The binder covered a largely helical surface of HspR, a MerR family transcriptional regulator and heat shock protein from Candidatus Kryptonia. This surface mixed leucines, isoleucines and tyrosines with charged side chains, and a 91-residue minibinder met it with a sheet, its adjoining loops and one helix.

Target sequence: MKPINERDPVFPISVVAERLGISEHTIRMYEREGLIIPYKKESGHRLFSQVDMERIECIKRTISEKKISIAGIRRLLALIPCWEIKGCEDDIKYSCPAYVDYERPCWLHKASLKGDCATNECRECPVYNSIKSCDELKELLKRYIEKSAI

Starting binder: NSEKLYYLEKGIVKRYYVIKADGEVMAIIKLVETYKKDGVKVKGFMIVFDEDNSFEDVIVIENRKEFEKEVEKVKEKLREKFKEVELKELN

All structures here were predicted, and every outcome came from scoring their interfaces, so nothing was measured. Each mutant was made from, and compared with, the best design so far, called the incumbent.

The first substitution, I28W, enlarged a residue on the binder's second strand that only grazed the target's L141. The mutant was inferior by the score. It could not be placed reliably on the target, so no contacts explained the loss, though the bulky indole may have lacked room.

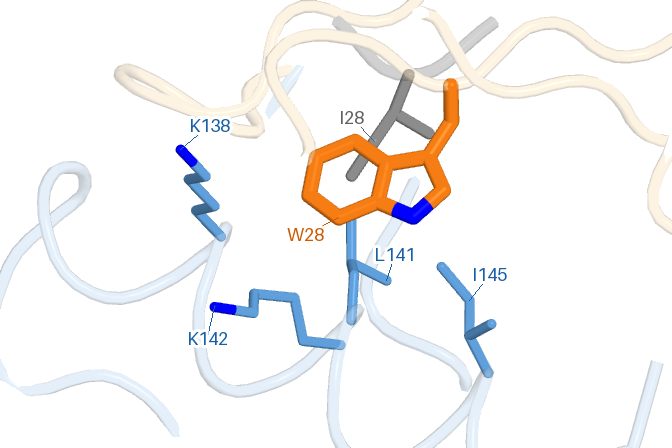
I28W is laid onto the earlier design's pose, with the old side chain gray, the new one orange, and target residues K138, L141, K142 and I145 blue. In every panel, a dashed line is a polar contact in that particular model; the text follows the consensus of the predictions, so the two can differ.

F55V shortened a binder loop residue that lay against the target's L76, C134 and L137. The score was essentially unchanged, and the starting design stayed. Valine kept target L76 and traded the other partners for I68, suggesting that a smaller hydrophobic group could also serve this patch.

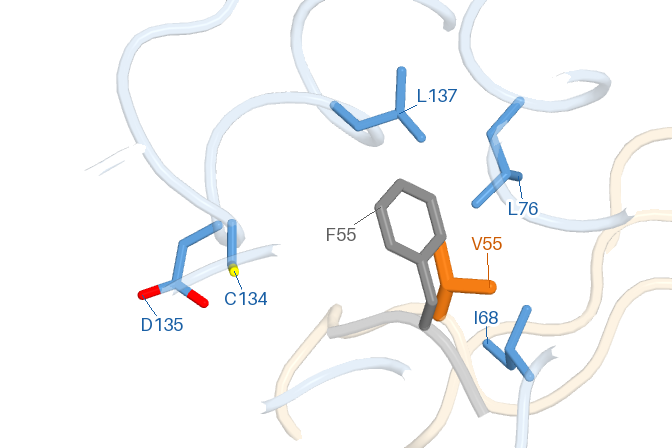
F55V is shown with target residues I68, L76, C134 and L137.

Near the binder's C terminus, L90Y replaced a loop leucine that brushed target I145. This mutant scored level with the incumbent. Tyrosine and binder V18 both settled against I145, and binder F55 reached target I68, but the added contact brought no evident benefit.

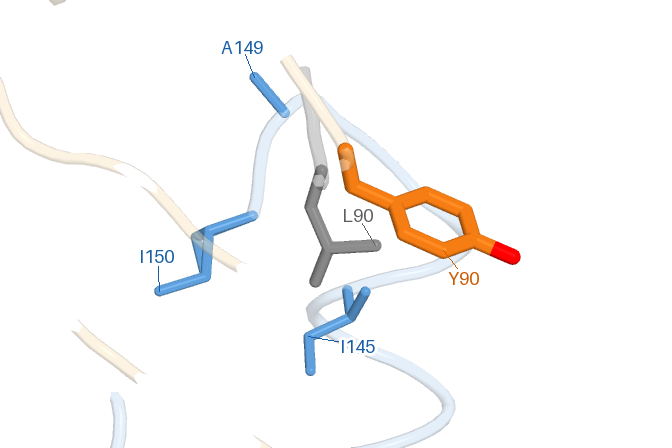
L90Y appears beside target residues I145, A149 and I150.

In the binder's first helix, S2V removed a serine that hydrogen-bonded to target Y94. The result was a tie. Valine made only glancing contact with that tyrosine, so the hydrogen bond probably contributed little.

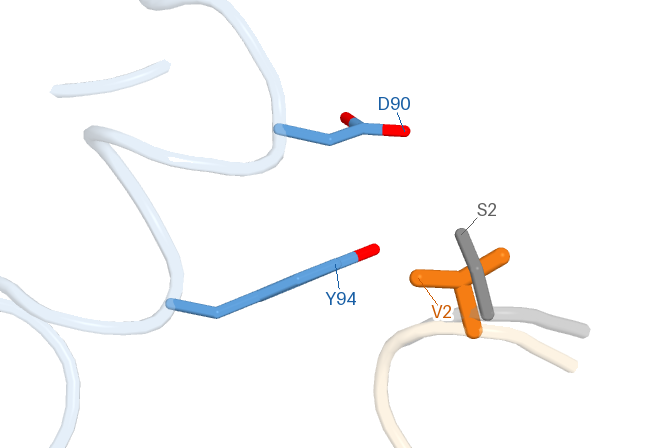
S2V is drawn with target residues D90 and Y94.

K4M, in the same helix, changed a lysine with no consistent partner on the target. By the score it was inferior, and lysine was retained. The prediction gave no dependable arrangement of the complex. Losing a surface charge might have affected the helix or longer-range electrostatics, but the contacts offered no explanation.

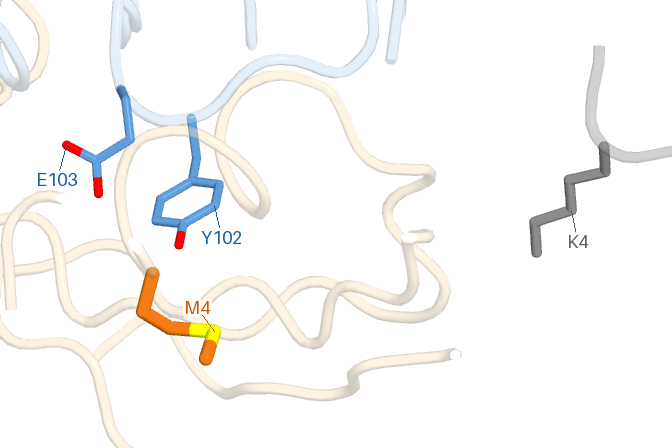
K4M is overlaid on the earlier design's pose, with target residues Y102 and E103.

E3V altered the neighboring glutamate, which rested against the target's Y94 and Y99 and hydrogen-bonded to the latter. The score hardly moved. Valine kept only a faint contact with Y94, implying that the glutamate's interactions were dispensable.

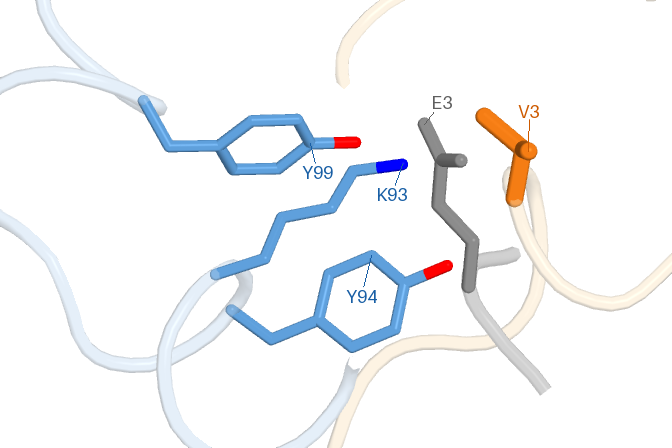
E3V is shown near target residues K93, Y94 and Y99.

On the binder's third strand, F45V replaced a ring that leaned on the target's L79 and Y102. The mutant was superior by the score and became the incumbent. Valine lay against target R75 and L79, while binder I12, Y16 and V25 gained contacts with target V100, I145 and K142, respectively. Valine suits strands, and its smaller size may have let the sheet settle more broadly onto the target.

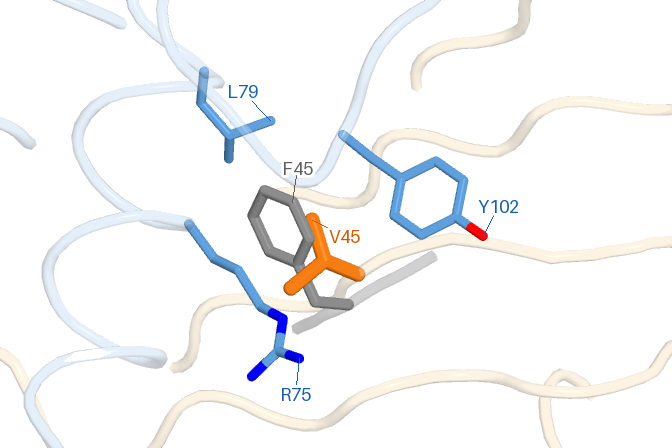
F45V appears with target residues R75, L79 and Y102.

With V45 in place, E3S revisited the helix glutamate, which still hydrogen-bonded to target Y99. Neither design had a clear edge, so the incumbent stood. Serine contacted target D91 and binder K4 met target Y94, while binder F55 lost contact with target I68. Like the valine before it, serine pointed to a tolerant position.

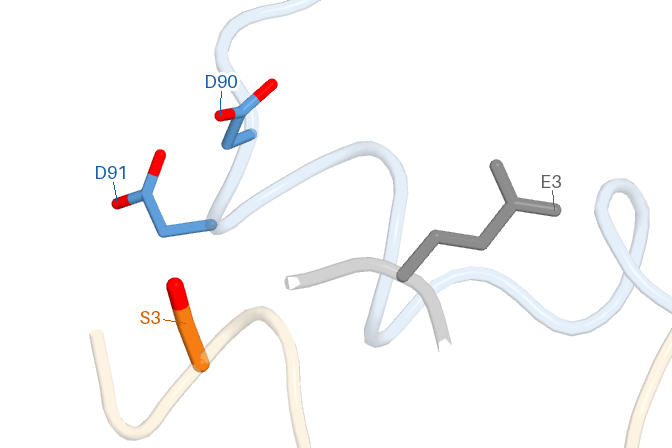
E3S is shown with target residues D90 and D91, with the old binder laid onto the new pose.

F49Q put a polar amide on the third strand, where phenylalanine had lain against target K138. It proved far inferior by the score. No trustworthy complex emerged, so any reason was tentative. An aromatic ring can cover the hydrocarbon part of a lysine side chain, and glutamine may have failed to supply that surface or to support the binder's own fold.

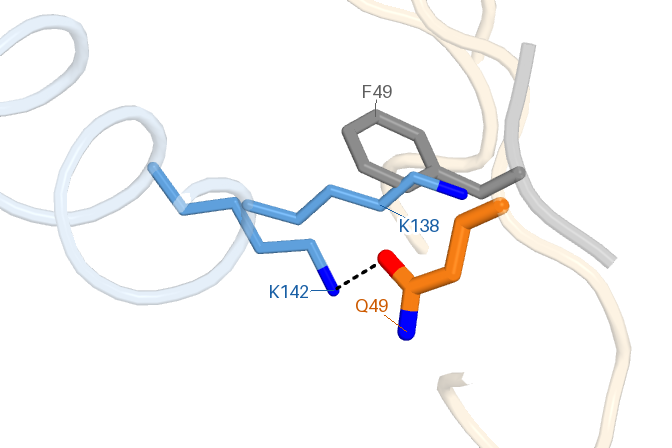
F49Q is drawn beside target residues K138 and K142.

K14M changed a first-strand lysine that both touched and hydrogen-bonded to target Y99. Superior by the score, this mutant took over as the incumbent, carrying M14 alongside V45. Methionine kept contact with Y99 and reached target W83. Binder Y16 and K30 also gained hydrogen bonds to the target backbone at L79 and A98, respectively. A flexible, uncharged side chain plausibly suited these aromatic rings by avoiding the cost of partly burying a charge.

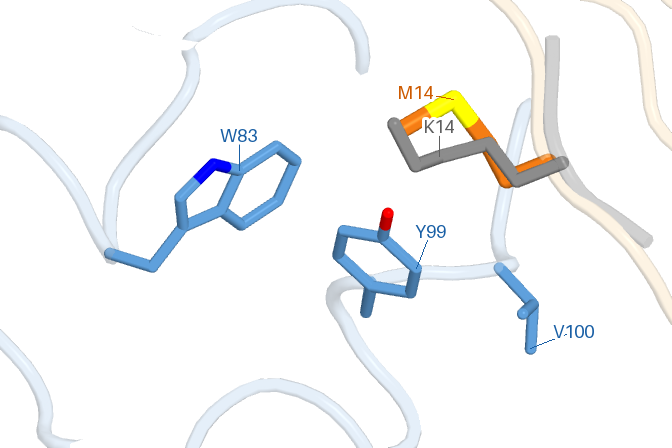
K14M appears among target residues W83, Y99 and V100.

G44L added a side chain to a third-strand glycine that just skimmed target Y102. The score ranked it far inferior, and glycine stayed. Leucine found no lasting target partner, although binder K30 gained a contact with target V100. These contacts did not account for so large a loss. Because neighboring strand residues point opposite ways, leucine may have faced inward and crowded the binder's core.

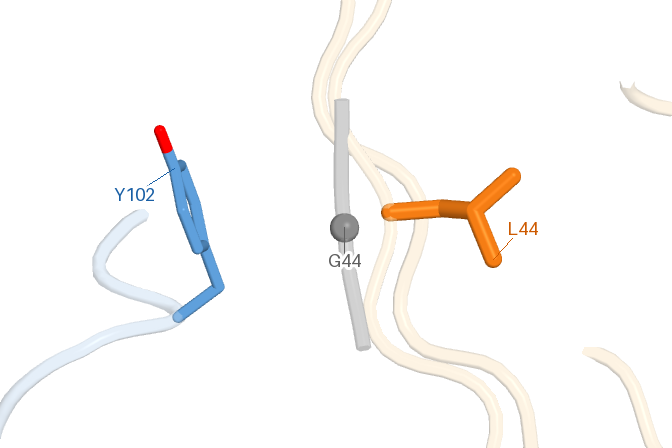
G44L is shown with target residue Y102.

On the second strand, V25I extended a valine that contacted target K142 and made a backbone hydrogen bond to target K138. The mutant was comparable by the score and was not kept. Isoleucine touched target K142 and E146, but the hydrogen bond was no longer seen, so gain and loss may have cancelled.

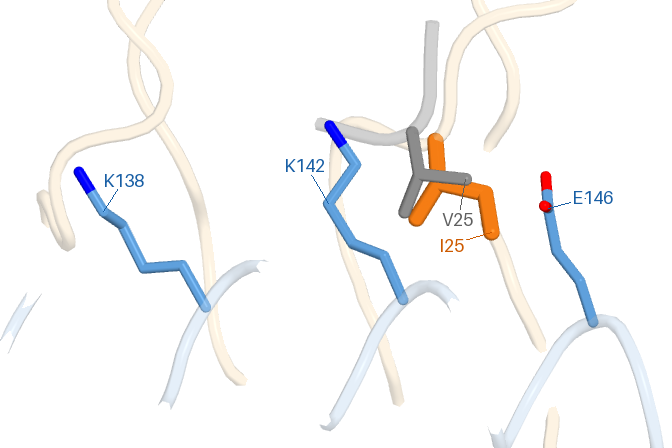
V25I is drawn with target residues K138, K142 and E146.

V45A trimmed the valine introduced earlier, which by then touched the target's R75, L79 and Y102. The score held steady, leaving valine in place. Alanine lost L79 but kept the others, while binder E3 and Y7 gained contacts with target D91 and C96, respectively. The earlier improvement here therefore seemed to owe more to removing bulk than to valine itself.

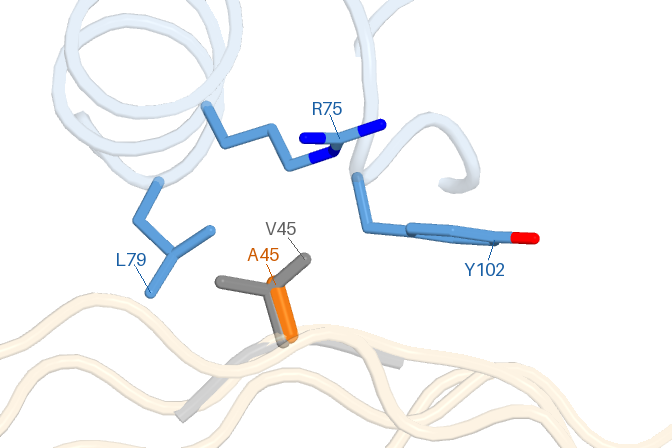
V45A appears beside target residues R75, L79 and Y102.

Back in the first helix, Y6W exchanged a tyrosine resting on target Y94 for a larger aromatic. The two designs scored about alike, and tyrosine remained. Tryptophan had the same partner, so its extra surface apparently found little to do.

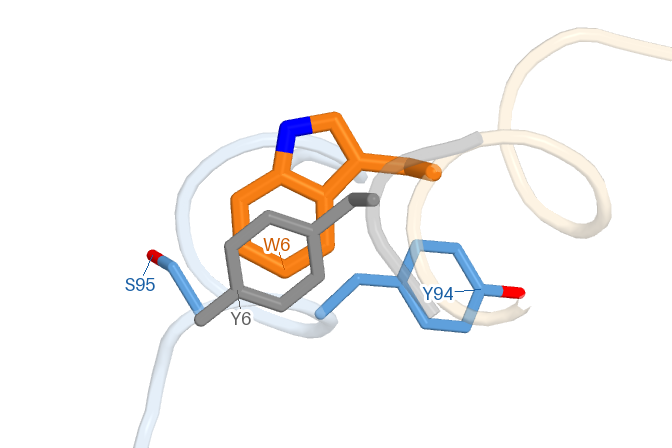
Y6W is shown near target residues Y94 and S95.

I47A cut back a third-strand isoleucine that sat against the target's L76 and L79. The score placed this mutant superior to the incumbent, which it replaced. Alanine only lightly met those leucines, binder V45 lost its contact with L79, and binder K4 gained one with target Y94. The thinner local contact did not itself explain the gain. As at binder position 45, less bulk may have allowed a better overall fit.

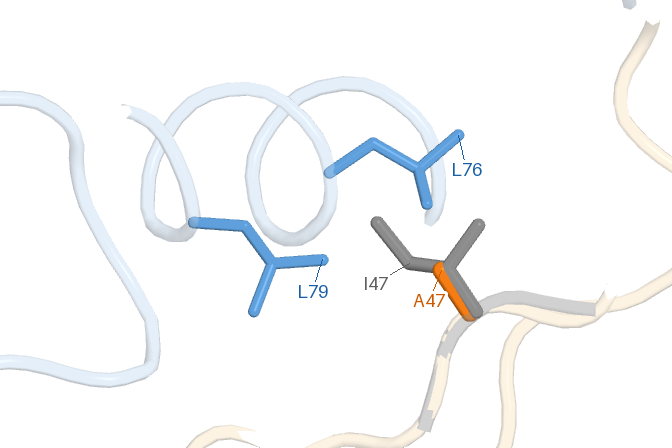
I47A is drawn with target residues L76 and L79.

The best design overall combined F45V, K14M and I47A. It was far superior to the start by the score, and its interface was predicted with confidence.

Final binder: NSEKLYYLEKGIVMRYYVIKADGEVMAIIKLVETYKKDGVKVKGVMAVFDEDNSFEDVIVIENRKEFEKEVEKVKEKLREKFKEVELKELN

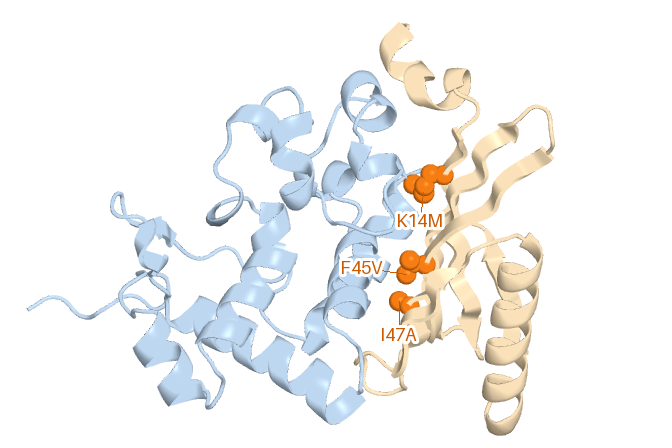
The whole final complex is shown with the target pale blue, the binder pale orange, and the side chains changed by F45V, K14M and I47A as orange spheres.

Taken together, the predictions favored small side chains where the binder's third strand crossed the target's R75, L76 and L79: valine or alanine at position 45 and alanine at 47, although the two alanines were never tried together. They preferred methionine to lysine at binder position 14, facing target W83 and Y99, and strongly preferred phenylalanine to glutamine at 49, beside target K138.

Around these positions, the modelled interface set binder Y7 against target Y94, Y99 and V100, and hydrophobic binder residues 55 and 58 against target L76. Binder Y16 and K30 hydrogen-bonded to the target backbone, while binder K20, E24 and D50 formed salt bridges. Of this group only position 55 was varied, so the importance of the others was inferred from structure alone.

The substitutions tried at binder positions 2, 3, 6, 25, 55 and 90 made little difference. What the predictions disfavored in the binder was tryptophan at 28, methionine in place of K4 and, most strongly, leucine in place of G44 or glutamine in place of F49.